Researcher: The target is peptide deformylase from Rhodobacterales: MSVLPILKWPDPRLTETCVPIDEVTDDIRTLAADMLETMYAAPGRGLAAPQVGAMVRMFVMDVGWKEGKSDPLICINPMLQEVGEDRVSNDEGCLSIPGVRASVNRPAQVQMVWSSLEGARYVQSFDGFAAACAQHELDHLDGIVTFDHLDAATRAALEADYEAQQ

The starting nanobody is: QWQLVESGGGLVQAGGSLRLSCTASGFTGIINIAGWYRQTAGNEREWVAFISSGGDTDYADSVKGRFTISRDNAKNTVYLQMNSLKPEDTAVYYCAAMAFSISLGWHWGQGTPVTVSS

This is the structural model for those sequences.
């Protein structure tokens, strides 16, 4: 199976905290490849495992592939190591909440650490769009969606718009 | 030594059609995903179309309804049928593919020029 169904809001798995991956099994390698293919087919620039019903701490990301600057990342057990002082607001969409874009305020720069499929440790600093994308996908692993960043009035309006499109 | 070779580009009048082909040589595995990109002078490449291993497709808004991507896995070939061509479709067209059994990166073809005259 190469393209996986993407879970849509309000599926309760989107609000659950994912468990760490203790061992990179063949099933995890298959999931990572399927998640990349699913992300490209959607199309998207990031996808977290819970969005395809796998409640493990993994996300994939490739922010530049539509501009011919592909650099796919598979991030196992990611976490923030450092967070910059500057903040920025970006319009964010989510594959699990189609048709909704929201202005989300986040740190403009972050340093993230993760393990590769081969078990190597990576540390990388992200800025710009990549910083927003990486934090968006990390949020999914903690059951945090785009709506959780909004004030109550803005969230209610956007949820109503989303429900009207169903 | 895995290579992608594009063909089928050329000069065509606006409103016309072209069919691009992209063949993988030196390769015996499965192309998991494939796509087409295009680039005009002085600009970055832009995504045009995508096809998954299962045949799911998607297109850039600028080409929806006019372009069709397809694949023939027996020939390791990906096609782009371009209909109702416009002068703004003029670009160098690049084939791209991923084979996850080999690597996670996109493999790129050399590009095939397409010119659409008014």
């Amino acid at each position: 199976m190469s393209v996986l169904p993407i879970l849509k809001w309000p599926d309760p798995r989107l609000t659950e905290t994912c468990v760490p991956i203790d061992e990179v099994t063949d099933d995890i390698r298959t999931l990572a490849a399927d998640m990349l293919e699913t992300m490209y087919a959607a199309p998207g620039r990031g996808l977290a495992a819970p969005q395809v019903g796998a409640m493990v701490r993994m996300f994939v990301m490739d922010v530049g592939w539509k501009e011919g600057k592909s650099d796919p990342l598979i991030c196992i057990n990611p976490m923030l190591q450092e967070v910059g002082e500057d903040r920025v607001s970006n319009d964010e969409g989510c594959l699990s909440i189609p048709g909704v874009r929201a202005s989300v305020n986040r740190p403009a720069q972050v340093q993230m650490v993760w393990s590769s499929l081969e078990g190597a440790r990576y540390v990388q600093s992200f800025d710009g769009f990549a910083a927003a994308c990486a934090q968006h996908e990390l949020d999914h692993l903690d059951g945090i969606v785009t709506f959780d960043h909004l004030d109550a009035a803005t969230r209610a309006a956007l949820e109503a718009d989303y429900e009207a499109q169903q | 030594q895995w290579q992608l070779v594009e063909s089928g580009g050329g000069l065509v009048q606006a409103g016309g059609s072209l069919r691009l082909s992209c063949t993988a040589s030196g390769f015996t595995g499965i192309i998991n995903i494939a796509g087409w990109y295009r680039q005009t002078a002085g600009n970055e490449r832009e995504w045009v179309a995508f096809i998954s291993s299962g045949g799911d497709t998607d297109y850039a808004d600028s080409v929806k309804g006019r372009f069709t991507i397809s694949r023939d896995n027996a020939k390791n070939t990906v096609y782009l049928q371009m209909n109702s061509l416009k002068p703004e479709d003029t670009a160098v067209y690049y084939c791209a593919a991923m084979a996850f059994s080999i690597s996670l990166g996109w493999h790129w073809g050399q590009g095939t020029p397409v010119t659409v005259s008014s």

Modeller: Every structure and effect on binding here is computed, not measured.

Researcher: Numbering sequentially along each chain, tell me what swapping the binder's aspartate 58 to glycine, in CDR2, does to affinity.

Modeller: Raises it, in the prediction, so this mutant becomes the parent sequence. Asp58 only grazes target Ala41, Ala42 and Pro43, and glycine grazes just Ala41. Among other shifts, binder Trp47 gains contact with target Pro43. Removing an unpartnered charge beside a nonpolar patch may be what helps.

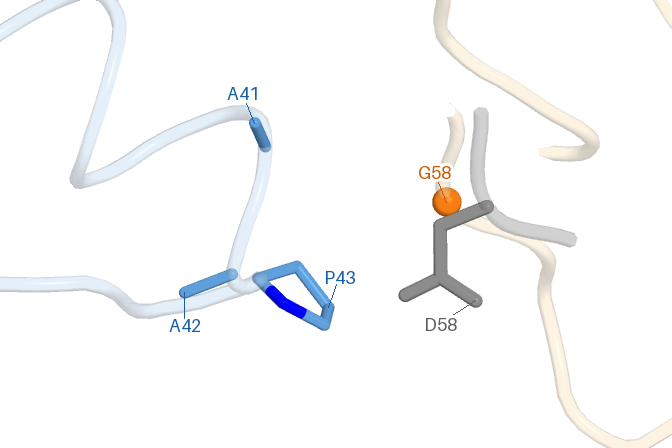
Aspartate 58 to glycine near target Ala41, Ala42 and Pro43, with the old side chain gray, the new orange and the target blue. In every panel, a dashed line is a polar contact in that particular model; some don't hold up in repeat predictions, and the text doesn't count them.

Researcher: Is glycine 58 to asparagine, with phenylalanine 100 to leucine in CDR3, a gain-of-affinity pair?

Modeller: Yes, predicted affinity improves, and both carry forward. Asn58 hydrogen-bonds to the backbone of target Ala41 and rests against Pro43. Leu100 keeps phenylalanine's contacts with target Ala33 and Leu36, dropping Glu37. The new bond is a plausible contributor, but this mutant cannot separate the swaps.

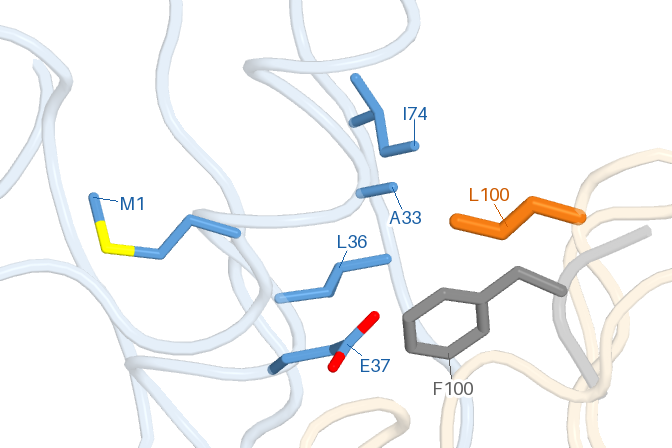
Phenylalanine 100 to leucine, with target Ala33, Leu36 and Glu37.

Researcher: Does binding get worse or better with asparagine 58 to aspartate?

Modeller: Much worse, the prediction says. The hydrogen bond to target Ala41 disappears, and close packing on Ala41 and Pro43 becomes a glancing touch. The side chains are similar in size, so the likely difference is that asparagine's neutral amide can donate a hydrogen bond and charged aspartate cannot.

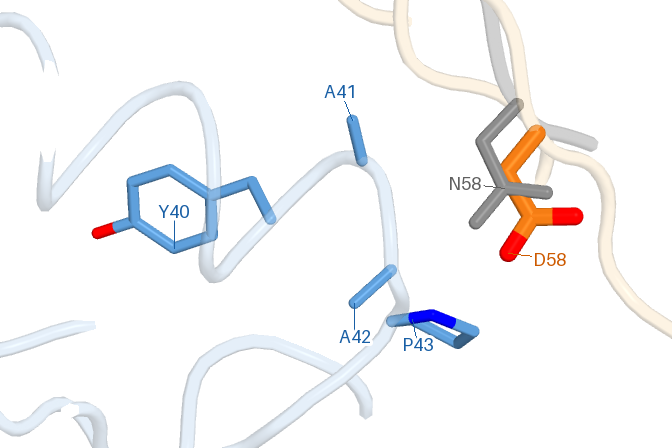
Asparagine 58 to aspartate beside target Ala41, Ala42 and Pro43.

Researcher: Is combining serine 52 to lysine and aspartate 56 to asparagine, both in CDR2, with leucine 100 to tyrosine harmful or helpful?

Modeller: Very harmful, as modelled. In the parent sequence, Ser52 meets target Ser2 and Glu37, Asp56 meets target Val3, and Leu100 lies on target Ala33 and Leu36. The mutant cannot be placed reliably on the target, so its contacts cannot single out a culprit.

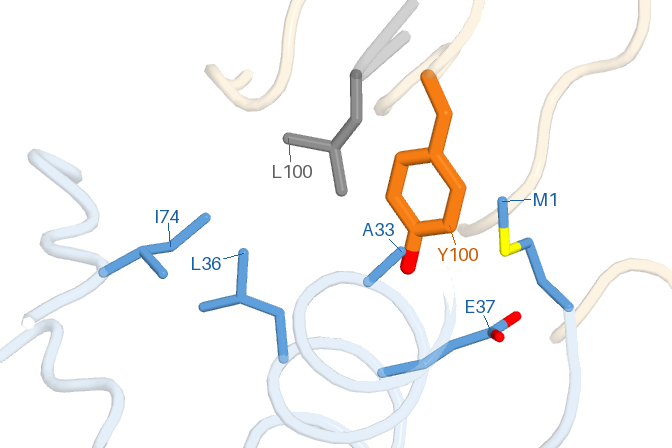
Leucine 100 to tyrosine, with target Ala33, Leu36 and Glu37.

Researcher: Tell me what leucine 100 to phenylalanine plus serine 101 to glutamate does to affinity.

Modeller: Lowers the predicted affinity. Phe100 adds target Met1 and Glu37 to leucine's contacts, but binder Met98 and Leu104 lose target Pro72, and Leu104 also loses Leu73. Neither residue at 101 holds a steady contact. The bulkier ring or the new charge might unsettle CDR3.

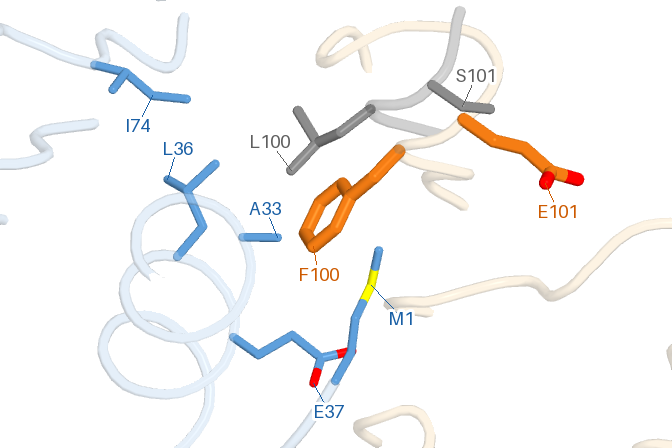
Leucine 100 to phenylalanine and serine 101 to glutamate, with target Met1, Ala33, Leu36 and Glu37.

Researcher: Is asparagine 32 to lysine, in CDR1, a gain-of-affinity swap?

Modeller: Yes, computed affinity improves, and Lys32 joins the parent sequence. Asn32 only brushes target Ala33 and Glu37, and lysine finds no lasting partner, so direct contacts don't explain it. Elsewhere, binder Asn58 gains a bond to the backbone of target Ala42 and binder Trp108 reaches target Gly68, while some CDR3 packing is lost.

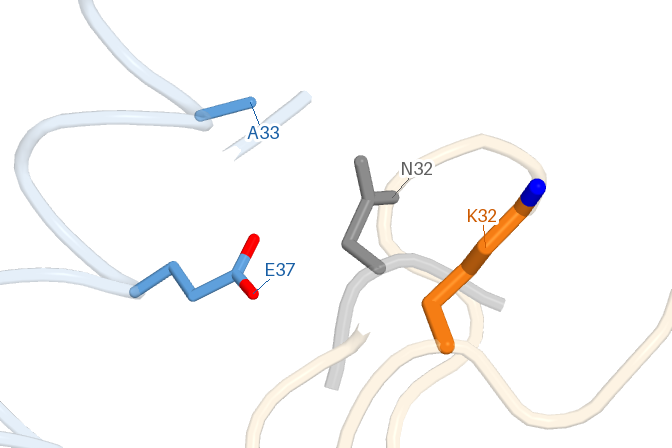
Asparagine 32 to lysine near target Ala33 and Glu37.

Researcher: Can you tell me whether binding gets worse or better with tryptophan 106 to phenylalanine, in CDR3?

Modeller: Most likely neither, by the prediction, and the parent sequence keeps tryptophan. Both rings lie against target Tyr40 and Ser70, but only tryptophan hydrogen-bonds to Ser70. That bond seems dispensable, or is offset by shifts such as binder Phe50 reaching target Trp65.

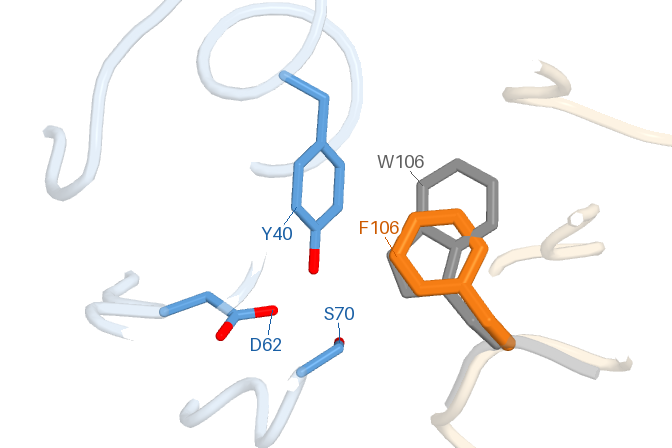
Tryptophan 106 to phenylalanine, with target Tyr40 and Ser70.

Researcher: Is serine 52 to tyrosine harmful or helpful to the complex?

Modeller: Predicted to be very harmful. The small serine sits against Glu37 on a target helix, whereas tyrosine yields no dependable arrangement of the complex. A large ring may simply not fit there.

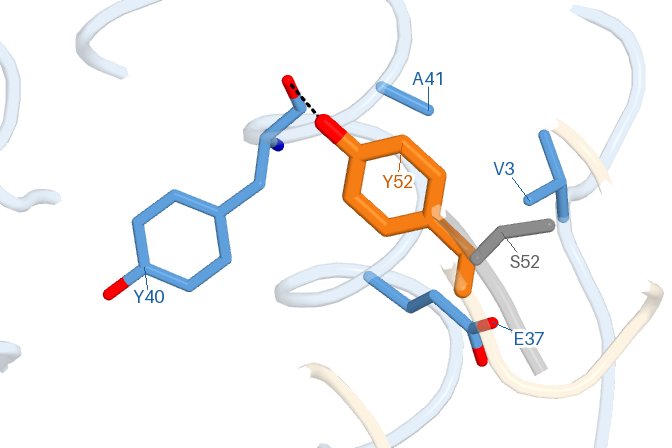
Serine 52 to tyrosine, with target Val3, Glu37, Tyr40 and Ala41.

Researcher: Tell me what serine 52 to glutamine does to affinity.

Modeller: Lowers it sharply, as computed. Glutamine still touches target Glu37 and adds Val3 and Ala41, but the backbone of binder Ser53 loses its hydrogen bond to Glu37. The longer side chain probably displaces the loop, at a cost the extra packing cannot repay.

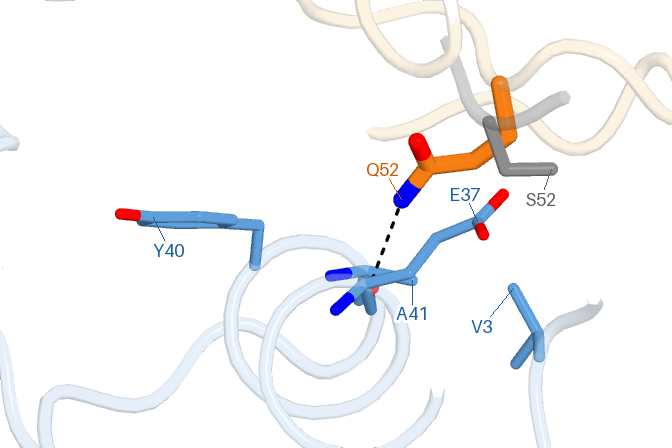
Serine 52 to glutamine beside target Val3, Glu37 and Ala41.

Researcher: Is aspartate 56 to serine a gain-of-affinity swap?

Modeller: No, it reduces predicted affinity. Asp56 only skims target Val3, and serine has no steady contact, while binder Lys32 picks up target Met1. These small changes don't really explain the loss.

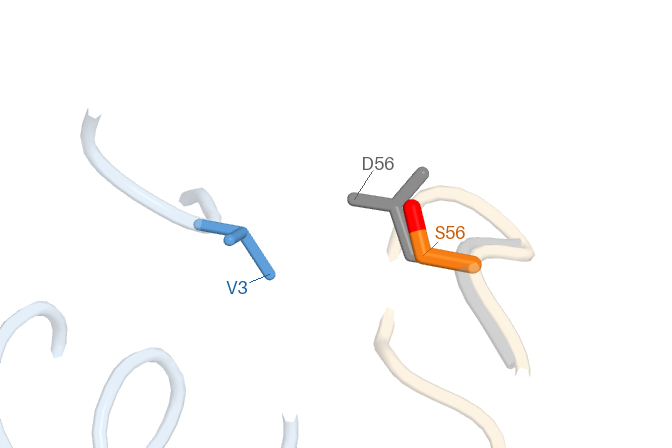
Aspartate 56 to serine near target Val3.

Researcher: Does binding get worse or better with serine 53 to asparagine, in CDR2?

Modeller: Much worse is the prediction. Ser53 hydrogen-bonds to target Glu37 through both backbone and side chain, and asparagine keeps only the backbone bond. Binder Lys32 gains salt bridges to target Asp34 and Glu37 without rescuing the mutant, which suggests that the well-placed hydroxyl matters more.

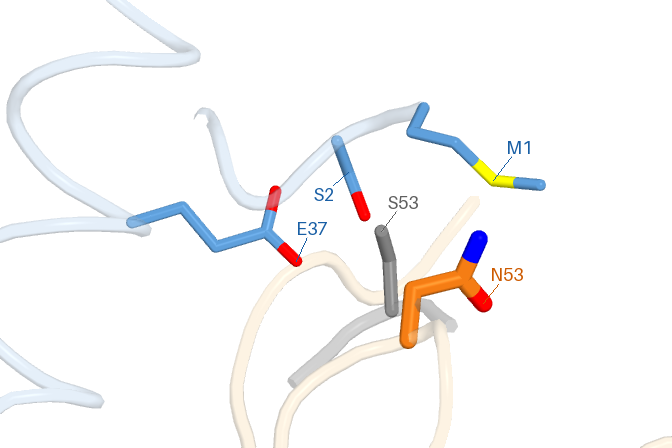
Serine 53 to asparagine, with target Met1, Ser2 and Glu37.

Researcher: Is asparagine 58 to tryptophan harmful or helpful?

Modeller: Very harmful, as modelled. Asn58 bonds to the backbone of target Ala41 and Ala42 and leans on Pro43, but with tryptophan the binder's placement becomes uncertain. This spot at the helix's end seems to suit a compact amide, with little tolerance for bulk or negative charge.

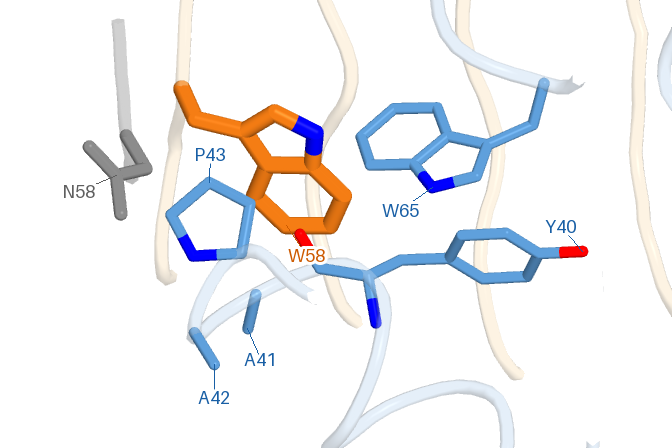
Asparagine 58 to tryptophan, with target Ala41, Ala42 and Pro43.

Researcher: Tell me what methionine 98 to isoleucine plus tryptophan 106 to tyrosine, both in CDR3, does to affinity.

Modeller: Lowers it greatly, in the prediction. Both positions still touch target Tyr40, and Tyr106 keeps contact with target Ser70 without the hydrogen bond. Phenylalanine loses that bond harmlessly, so isoleucine's branched shape or tyrosine's hydroxyl is a likelier cause, though neither swap is isolated.

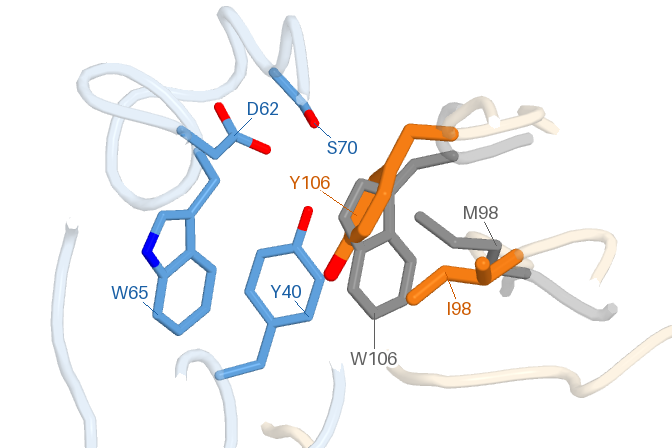
Tryptophan 106 to tyrosine and methionine 98 to isoleucine, with target Tyr40, Trp65 and Ser70.

Researcher: Is serine 53 to alanine a gain-of-affinity swap?

Modeller: No, it greatly reduces computed affinity. Alanine keeps the backbone bond to target Glu37 but loses the side-chain bond. Since it is essentially serine without the hydroxyl, crowding is unlikely; together with the asparagine result, this points to the hydroxyl itself.

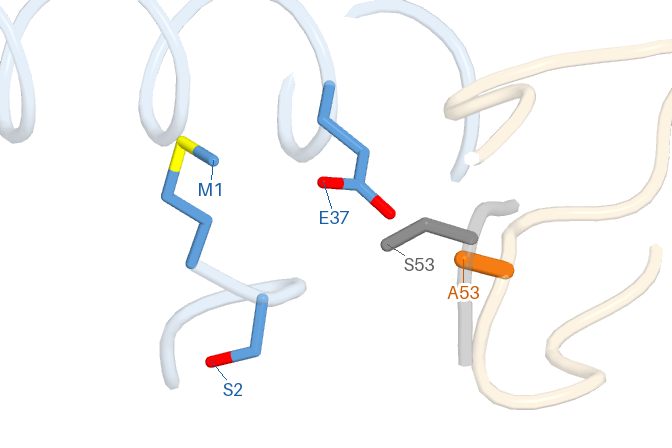
Serine 53 to alanine beside target Met1, Ser2 and Glu37.

Researcher: Does binding get worse or better with serine 52 to asparagine, serine 53 to glutamine and methionine 98 to tryptophan together?

Modeller: Much worse, as predicted. In the parent sequence the serines engage target Glu37 and Met98 rests on target Tyr40. The mutant gives no trustworthy bound structure. All three side chains grow and the Ser53 hydroxyl goes, so several causes are possible.

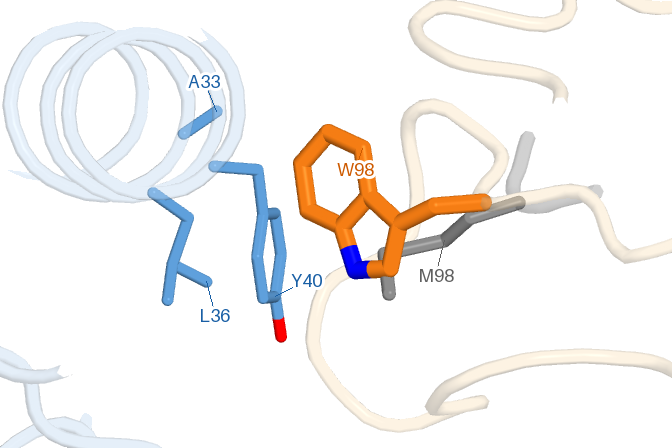
Methionine 98 to tryptophan, with target Ala33, Leu36 and Tyr40.

Researcher: Is serine 52 to histidine harmful or helpful to the complex?

Modeller: Harmful in the prediction, though less so than glutamine or tyrosine. Where serine simply touches target Glu37, histidine hydrogen-bonds to it and also reaches Tyr40 and Ala41. However, binder Ser53 loses its backbone bond to target Glu37, and binder Asn58 its bond to target Ala42. Bulk again appears to disturb the neighbours.

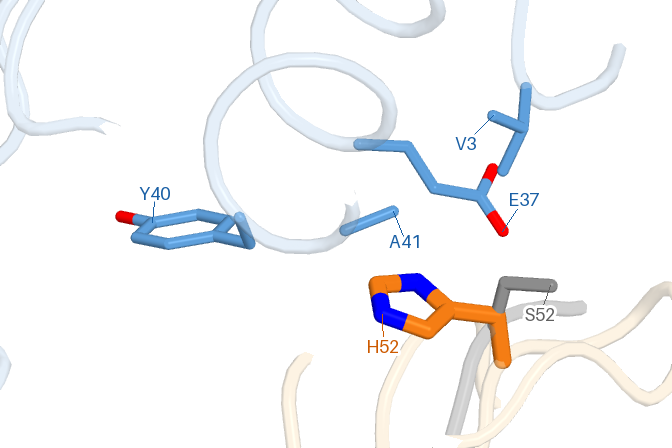
Serine 52 to histidine, with target Glu37, Tyr40 and Ala41.

Researcher: Tell me what lysine 32 to asparagine, with glycine 105 to lysine and tryptophan 106 to phenylalanine in CDR3, does to affinity.

Modeller: Raises it, as computed, and all three enter the parent sequence. Unlike the unpartnered lysine, Asn32 hydrogen-bonds to target Glu37. Gly105 grazes target Pro72, whereas Lys105 has no stable contact. Phe106 stays against target Tyr40 and Ser70, without the Ser70 bond. Earlier single swaps favor lysine at 32 and find Phe106 neutral, so the gain may come from Lys105 or from the combination.

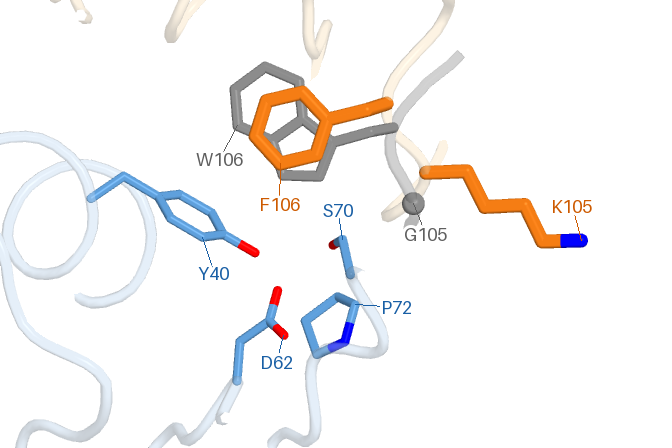
Tryptophan 106 to phenylalanine and glycine 105 to lysine, with target Tyr40, Ser70 and Pro72.

Researcher: Is serine 52 to lysine, on its own, a gain-of-affinity swap?

Modeller: No, predicted affinity falls steeply, so serine stays. Lysine adds target Val3 and Ala41 to serine's contact with Glu37, but binder Ser53 loses its backbone bond to Glu37. Glutamine and histidine break the same bond, which supports crowding as the cause.

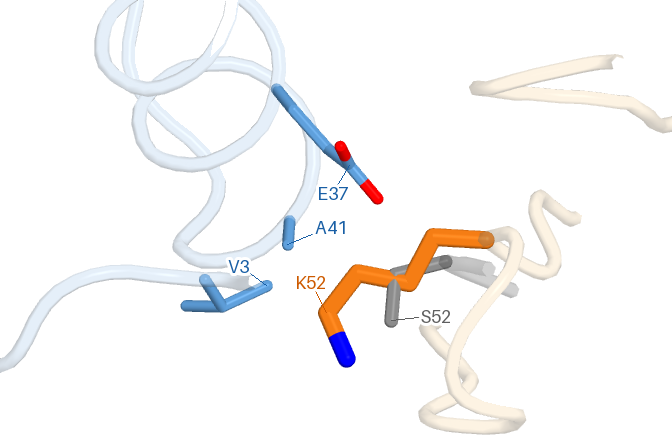
Serine 52 to lysine beside target Val3, Glu37 and Ala41.

Researcher: Which design is best overall?

Modeller: The current parent sequence, predicted to bind far better than the start. It carries aspartate 58 to asparagine, phenylalanine 100 to leucine, glycine 105 to lysine and tryptophan 106 to phenylalanine: QWQLVESGGGLVQAGGSLRLSCTASGFTGIINIAGWYRQTAGNEREWVAFISSGGDTNYADSVKGRFTISRDNAKNTVYLQMNSLKPEDTAVYYCAAMALSISLKFHWGQGTPVTVSS

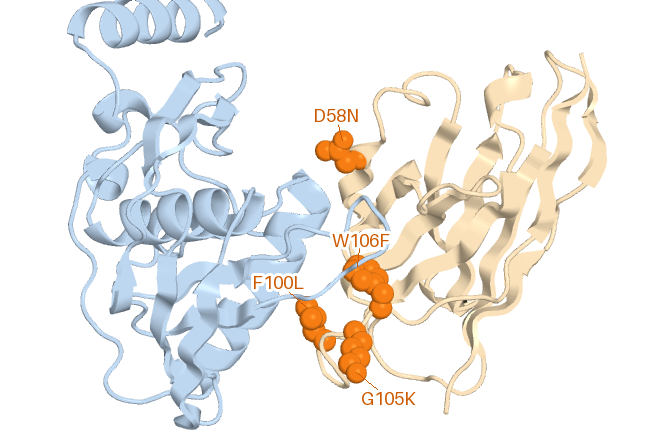
The final complex, with the target pale blue, the binder pale orange and side chains that differ from the start as orange spheres.

Researcher: What does this target want from a binder?

Modeller: The predictions favor a precise CDR2 fit along the target's helix: a small serine at 52, a serine at 53 bonding twice to target Glu37, and asparagine at 58 bonding to the backbone of target Ala41 and Ala42. They also prefer aspartate to serine at 56, for unclear reasons.

In CDR3 they favor hydrophobic packing, with Met98 and phenylalanine or tryptophan at 106 against target Tyr40, and Leu100 against target Ala33 and Leu36, though the evidence at 98 and 100 comes only from combined swaps. Binder framework residues Tyr37, Glu44, Trp47 and Trp108 hold the target's loop from Trp65 to Lys69, but no swap tests them.

Above all, the predictions argue against enlarging binder position 52, removing the hydroxyl at 53, or putting aspartate or tryptophan at 58. Extra contacts seem a poor trade for the hydrogen bonds CDR2 already makes.